# Mutating a minibinder against NusB

The target is the transcription antitermination protein NusB from Betaproteobacteria.

Target sequence: MKKSARRQSRELATQGLYQWLLSNASSGEIDAQLRGALGYDKADKELLEAILHGVIREHATLVEALTPSLDRPIEQLSPVERAVLLIATFELTHHVETPYRVIINEAVELAKTFGGSDGYKYVNGVLDKLAAKLRPAETQARRNG

Starting binder: MEKEFHVIAFYKEDNSYLLLIAKREGDKWVPFETMTIESKNEIGESDADEEAKKVAEEVVKELQQ

Folding the sequences together gives this model.
């Protein structure tokens, strides 16, 4: 099954954030690395740039928003769990036209693609809680409808 | 008990994998190594994610010995 340009962008953002979380690499160094990755030419470049640079720029605010939904400090999550949760938190906050169910589904798929056997379940549980906080009108409408 | 290494592998057009390797030090994950390894087989685009995941799992097993 062919991967959408937007999913490709999220996968590349996961790669870049994994590297960024674990190093002192600049966003420019990460951008250069990603230009050589498989599927870069097929990605939605605008979405990739928005997510990658947005998460790096807003990291502290995103961690603050995400932390109440976690069962442990974010530094103790696997690097994949960290990256995927930060991407989803950014999109829940800023990509209001994207339904929260889509954002959660994409995060779960990223966790399946890059993570261990059960990491996606944790990601799903965290994001269910977070979406109720960041998208209350949307999640309340679902409960009532 | 807990994993000492975490690996992501990305399949590239030249039939190789980019490996991003982190090591656990205390309660943190830190960079360990970035490297490229050649694939033993040509991998179709539709299989690339699954095969990269298998490669990452094998690399973790080798590092944790």
């Amino acid at each position: 099954m062919k991967k959408s340009a937007r999913r490709q962008s999220r996968e590349l953002a996961t790669q870049g954030l994994y590297q960024w979380l674990l190093s002192n690499a600049s966003s420019g160094e990460i951008d250069a690395q990603l230009r050589g990755a498989l599927g870069y030419d097929k990605a939605d470049k605008e979405l990739l740039e928005a997510i990658l640079h947005g998460v790096i720029r807003e990291h502290a605010t995103l961690v603050e928003a995400l932390t109440p939904s976690l069962d442990r400090p974010i530094e103790q999550l696997s690097p994949v769990e960290r990256a995927v949760l930060l991407i989803a938190t950014f999109e829940l906050t800023h990509h209001v036209e994207t339904p929260y169910r889509v954002i959660i589904n994409e995060a779960v798929e990223l966790a399946k693609t890059f993570g261990g056997s059960d990491g996606y379940k944790y990601v799903n549980g965290v994001l269910d809680k977070l979406a109720a906080k960041l998208r209350p009108a949307e999640t309340q409408a679902r409960r009532n409808g | 008990m807990e994993k000492e290494f975490h690996v992501i592998a990305f399949y590239k057009e030249d039939n190789s994998y980019l490996l991003l390797i982190a090591k656990r030090e205390g309660d943190k994950w830190v960079p360990f190594e970035t490297m490229t390894i050649e694939s033993k087989n040509e991998i179709g685009e539709s299989d690339a994610d699954e095969e990269a995941k298998k490669v990452a799992e094998e690399v973790v097993k080798e590092l944790q010995q």

All structures and binding effects here are computed predictions, not experimental measurements.

1. The starting binder, our first baseline, has no reliable pose, so its strand 1 residue Val7 has no assignable contacts. Is Val7Ala predicted to bind more tightly or more loosely? Neither. The mutant also lacks a reliable pose, and the baseline stays.

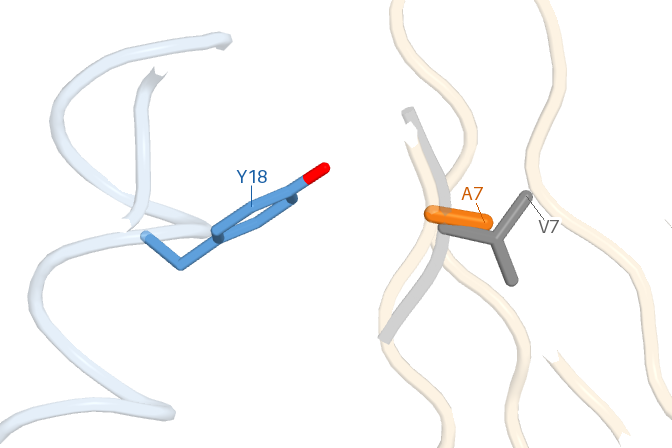
Binder Val7Ala near target Tyr18, with the old side chain gray, the new one orange and the target blue. Here and below, any dashes link polar atoms that lie close in one sampled model; the discussion ignores those that don't recur across predictions.

2. Binder Asp27, in a loop, and Val30, in strand 3, likewise have no known partners. Would predicted binding suffer with Asp27Asn and Val30Ile? No, it holds about steady. No clear pose emerges, and neither mutation is kept.

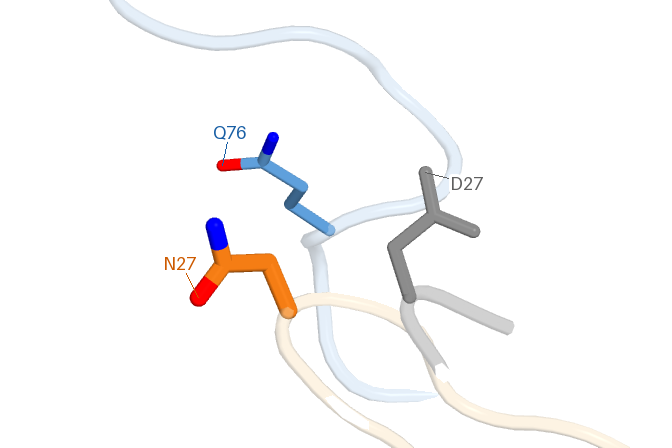
Binder Asp27Asn near target Gln76.

3. Lys12Gln, Leu18Ala and Thr34Ser each alter a different strand of the still unplaced binder. Do they affect modelled binding? They don't appear to. Placement remains uncertain, and the baseline stands.

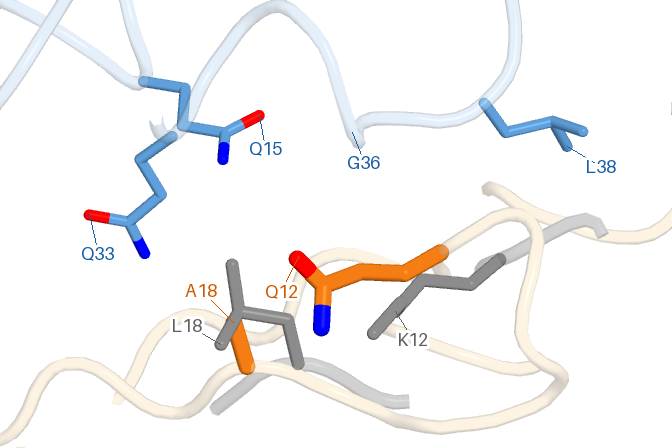
Binder Lys12Gln and Leu18Ala with target Gln15, Gln33, Gly36 and Leu38.

4. Tyr11Met, Glu13Lys and Asp49Asn change binder strand 1, the following loop and the helix, none with established contacts. Is this mutant a stronger or weaker candidate? Stronger, the prediction suggests, and it becomes the baseline. Met11 packs against target Leu38, and their backbones hydrogen-bond. Lys13 hydrogen-bonds to the backbone of target Arg35 and Gly36 and forms a salt bridge with Asp41. Binder Asn49 hydrogen-bonds to target Glu11 and rests on Thr113. Removing negative charges near acidic target residues plausibly helps, though no mutation is isolated.

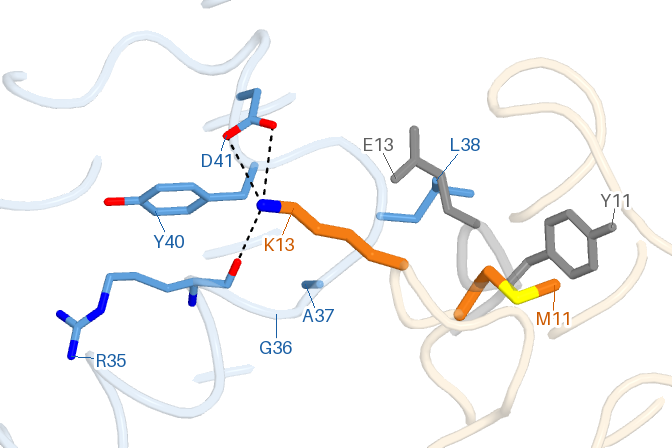
Binder Glu13Lys and Tyr11Met with target Arg35, Gly36, Leu38 and Asp41.

5. Binder Ile8 packs against target Tyr18 and Phe114, Pro31 lies on target Leu22, and helical Asp47 has no steady partner. Do Ile8Leu, Pro31Gly and Asp47Leu improve predicted recognition? Yes, and all are kept. Leu8 additionally reaches target Gln15, Gly31 makes a backbone hydrogen bond with target Leu22, and Leu47 stays uninvolved. Binder Lys53 gains a bond to target Gly115's backbone, while binder His6 leaves target Val80. Leucine may fit the aromatic patch better, and glycine offers a backbone NH that proline lacks.

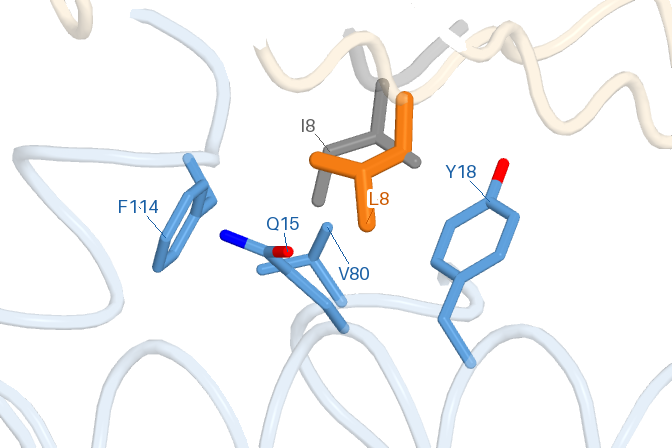
Binder Ile8Leu with target Gln15, Tyr18, Val80 and Phe114.

6. Binder Phe10 packs against target Gln15 and Ala37, Met11 and Lys13 hold the target's Arg35–Asp41 stretch, and Ala48 grazes target Leu38. Would Phe10Thr, Met11Phe, Lys13Val and Ala48Met make the binder better? Probably not; it is predicted to be far worse and is discarded. No reliable pose survives. Valine cannot form lysine's salt bridge and threonine offers less packing surface, so several losses may combine.

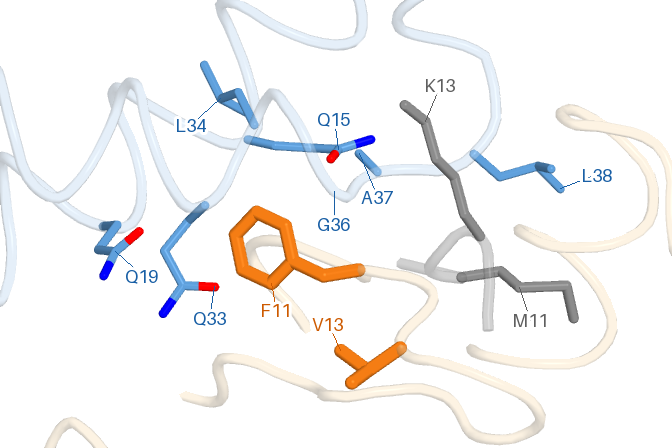
Binder Lys13Val and Met11Phe, overlaid on the baseline's pose, with target Gln15, Gly36, Ala37 and Leu38.

7. Binder Val7 only brushes target Tyr18. Is Val7Pro expected to bind more tightly or more loosely? More loosely, so valine stays. Pro7 skims target Tyr18 and Phe114. Binder Trp29 gains packing on target Ser78, while Gly31 loses its bond to target Leu22. Proline's constrained backbone and missing NH probably suit this strand poorly.

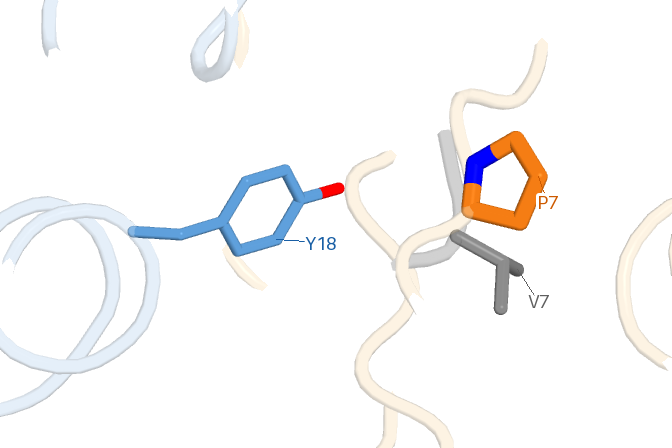
Binder Val7Pro beside target Tyr18.

8. Binder Phe10 rests against target Gln15 and Ala37. Would predicted binding suffer with Phe10Tyr? No, it improves, giving a new baseline. Tyr10 keeps the same partners, and its hydroxyl may suit these partly polar surroundings, although no new hydrogen bond appears. The shifts at binder Trp29 and Gly31 seen with Val7Pro recur, so they cannot by themselves explain either outcome.

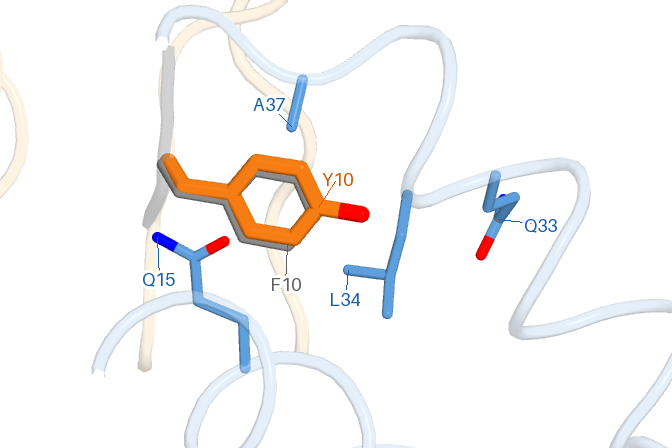
Binder Phe10Tyr with target Gln15, Gln33, Leu34 and Ala37.

9. Binder Leu8 packs against target Tyr18 and Phe114, and Ala22 grazes target Tyr18, Leu22 and Pro79. Binder Lys28 lies on target Glu75, and Lys53 bonds to the backbone of target Lys112 and Gly115. Do Leu8Pro, Ala22Leu, Lys28Arg and Lys53Ile affect modelled binding? They seem to: it weakens greatly, and the baseline stays. The pose becomes unreliable. Proline may distort strand 1, and isoleucine cannot supply lysine's side-chain hydrogen bonds.

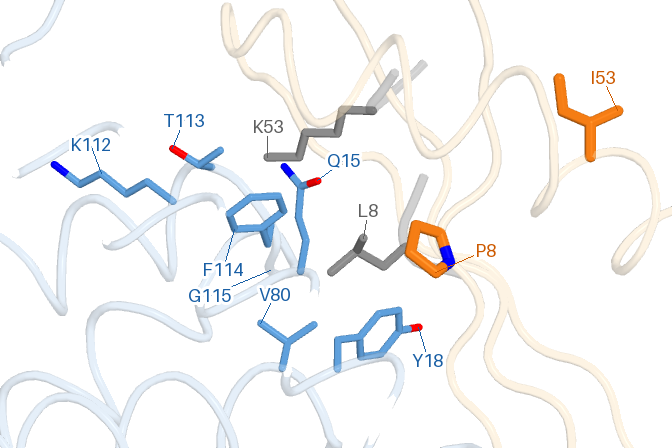
Binder Leu8Pro and Lys53Ile with target Tyr18, Lys112, Phe114 and Gly115.

10. Binder His6 hydrogen-bonds to target Tyr18 and packs against Pro79 and Val80. Binder Trp29 bonds to target Glu75's backbone and covers Ser78 and Pro79. Binder Leu18 and Val30 lightly touch target Gln33 and Leu22, respectively. Do His6Trp, Leu18Asn, Trp29Tyr and Val30Trp give a stronger or weaker candidate? Much weaker, by prediction, and none is kept. No dependable pose remains, perhaps because rearranging bulky rings spoils the fit around target Pro79.

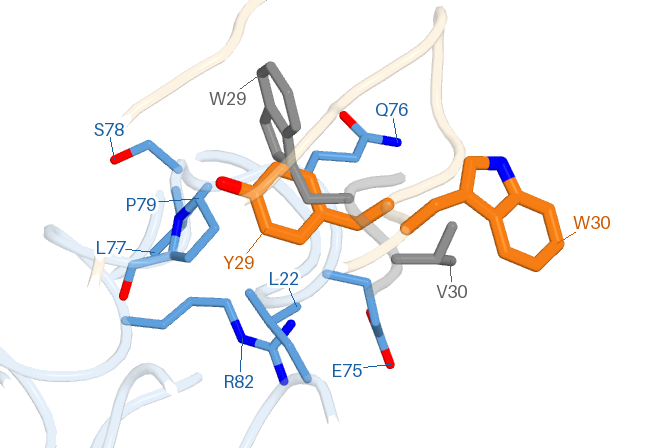
Binder Trp29Tyr and Val30Trp, overlaid on the baseline's pose, with target Leu22, Glu75, Ser78 and Pro79.

11. Binder Val7 brushes target Tyr18, Asp27 packs against target Gln76, and strand residues Leu19 and Glu33 have no steady partners. Do Val7Ala, Leu19Val, Asp27Asn and Glu33Ser improve predicted recognition? Yes, and this becomes the baseline. Ala7's backbone hydrogen-bonds to target Tyr18, Asn27 stays on target Gln76, and Val19 and Ser33 remain uninvolved. Binder Gly31 regains its bond to target Leu22, while Trp29 loses its bond to target Glu75. Val7Ala and Asp27Asn made no apparent difference earlier, so they may matter only once a pose exists, or the other mutations may be responsible.

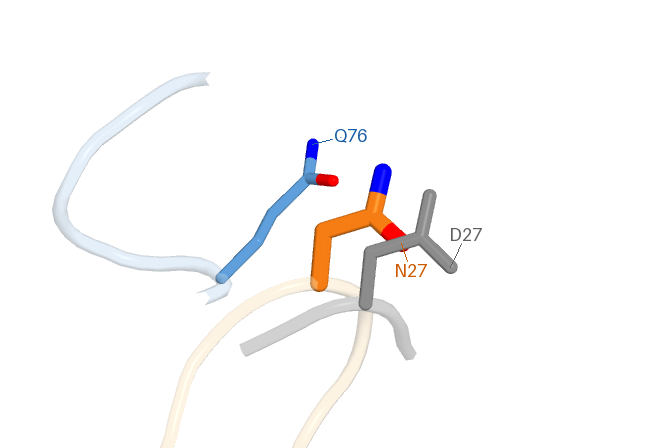
Binder Asp27Asn beside target Gln76.

12. Binder Leu8 packs against target Gln15, Tyr18 and Phe114, and Leu18 against target Gln33. In the binder's helix, Glu45 pairs with target Lys42, and Lys53 bonds to target Lys112 and Gly115. Would Leu8Thr, Leu18Met, Glu45Asp and Lys53Arg make the binder better? Probably not; the prediction is far worse, and they are dropped. Thr8 and binder Ala9 hydrogen-bond to target Gln15, and Asp45 keeps the salt bridge. However, Thr8 loses target Phe114, Met18 disengages and Arg53 makes only glancing contact. The new bonds apparently cannot offset these losses.

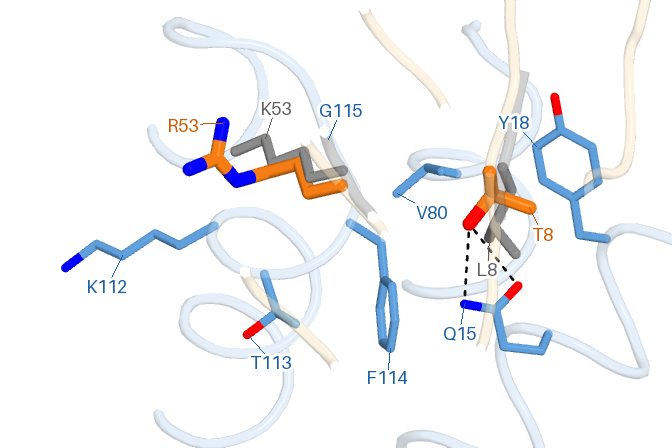
Binder Leu8Thr and Lys53Arg with target Gln15, Tyr18, Lys112, Phe114 and Gly115.

13. Binder Phe32, in strand 3, has no steady target contact. Is Phe32Tyr predicted to bind more tightly or more loosely? Neither, so the baseline stays. Tyr32 also finds no target partner, which probably leaves its hydroxyl little to contribute.

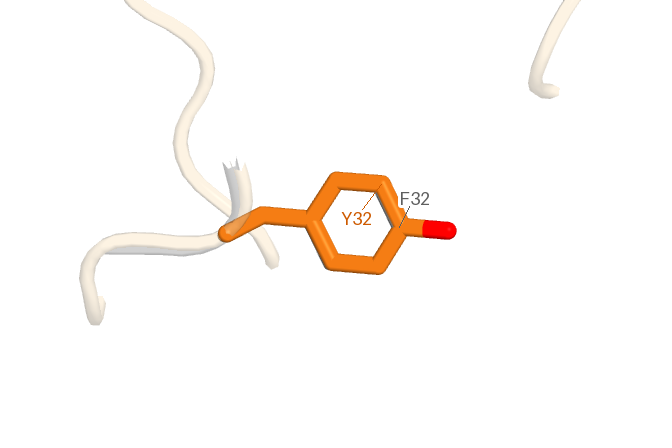
Binder Phe32Tyr, with no target residue close enough to draw.

14. Binder Tyr17, in strand 2, and Gln64, near the helix's end, also lack steady target contacts. Would predicted binding suffer with Tyr17Phe and Gln64Glu? No, it improves, and both are kept. Neither new residue engages the target, so contacts do not explain the gain.

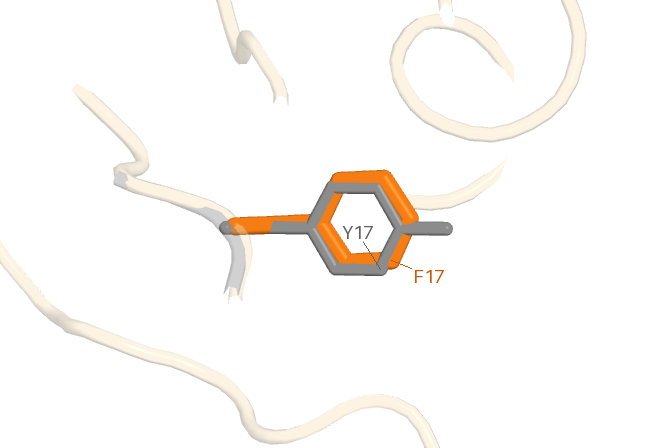
Binder Tyr17Phe, with no target residue close enough to draw.

15. Binder Ala7 and Gly31 bond through their backbones to target Tyr18 and Leu22, respectively. Binder Lys12 skims target Gly36–Leu38, and Lys28 lies on target Glu75. Do Ala7Gly, Lys12Asp, Lys28Ile and Gly31Thr affect modelled binding? They seem to: it weakens sharply, and the baseline stands. Gly7 loses its hydrogen bond, Thr31 still bonds to target Leu22's backbone, and Asp12 and Ile28 retain their predecessors' contacts. Glycine may loosen strand 1, and losing positive charge near target Glu75 could also hurt.

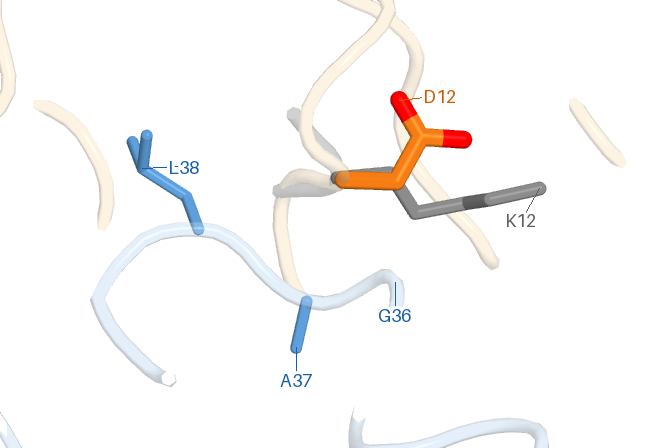
Binder Lys12Asp with target Gly36, Ala37 and Leu38.

16. Binder His6 hydrogen-bonds to target Tyr18, Leu8 packs against target Gln15, Tyr18 and Phe114, and Glu45 forms a salt bridge with target Lys42. Do His6Phe, Leu8Gln and Glu45Gln give a stronger or weaker candidate? Far weaker, in the prediction, so none is kept. Phe6 adds packing on target Ser78 but loses histidine's hydrogen bond. Binder Gln8 leaves target Gln15, and backbone bonding to target Tyr18 shifts from binder Ala7 to Gln8 and Leu20. Binder Gln45 trades the salt bridge for hydrogen bonds to target Gln8 and Lys42. Lost charge pairing and a polar side chain on the aromatic patch are plausible causes.

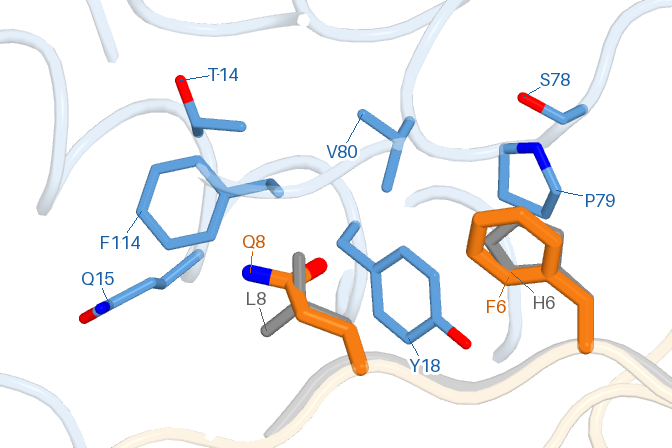
Binder His6Phe and Leu8Gln with target Gln15, Tyr18, Pro79, Val80 and Phe114.

The best design is mutant 14, which accumulates the mutations from mutants 4, 5, 8, 11 and 14. It has a confidently modelled interface and is predicted to bind far better than the start.

Final binder: MEKEFHALAYMKKDNSFLVLIAKREGNKWVGFSTMTIESKNEIGESLANEEAKKVAEEVVKELEQ

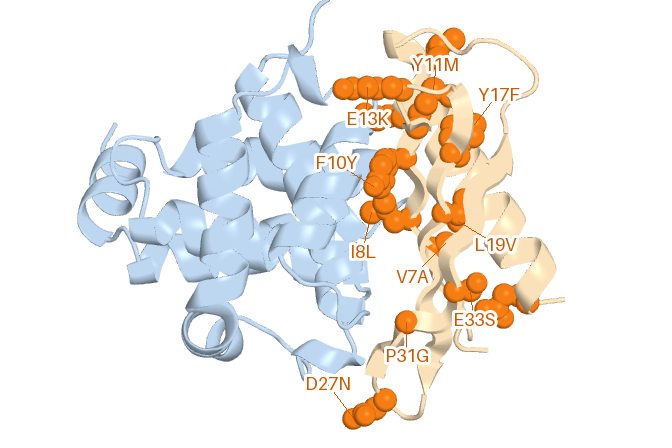
The final complex, with the target pale blue, the binder pale orange and side chains that differ from the start as orange spheres.

What does NusB want from a binder? Around target Gln15, Tyr18 and Phe114, the predictions favor a hydrogen-bonding ring at binder His6, small Ala7, hydrophobic Leu8 and aromatic Tyr10. Along the target's Arg35–Lys42 stretch, they favor Met11 for packing and backbone pairing, with Lys13 and Glu45 for salt bridges. Binder Trp29 covers target Pro79, and Gly31 pairs with target Leu22's backbone. From the binder's helix, neutral, polar Asn49 meets target Glu11, and Lys53 reaches the backbone of target Lys112 and Gly115.

The predictions disfavor proline in strand 1, polar replacements for Leu8, and mutants that give up the salt bridges or the hydrogen bonds of His6 and Lys53. Among these preferences, only Phe10Tyr and Val7Pro were tested alone, so the rest are inferred from grouped mutations.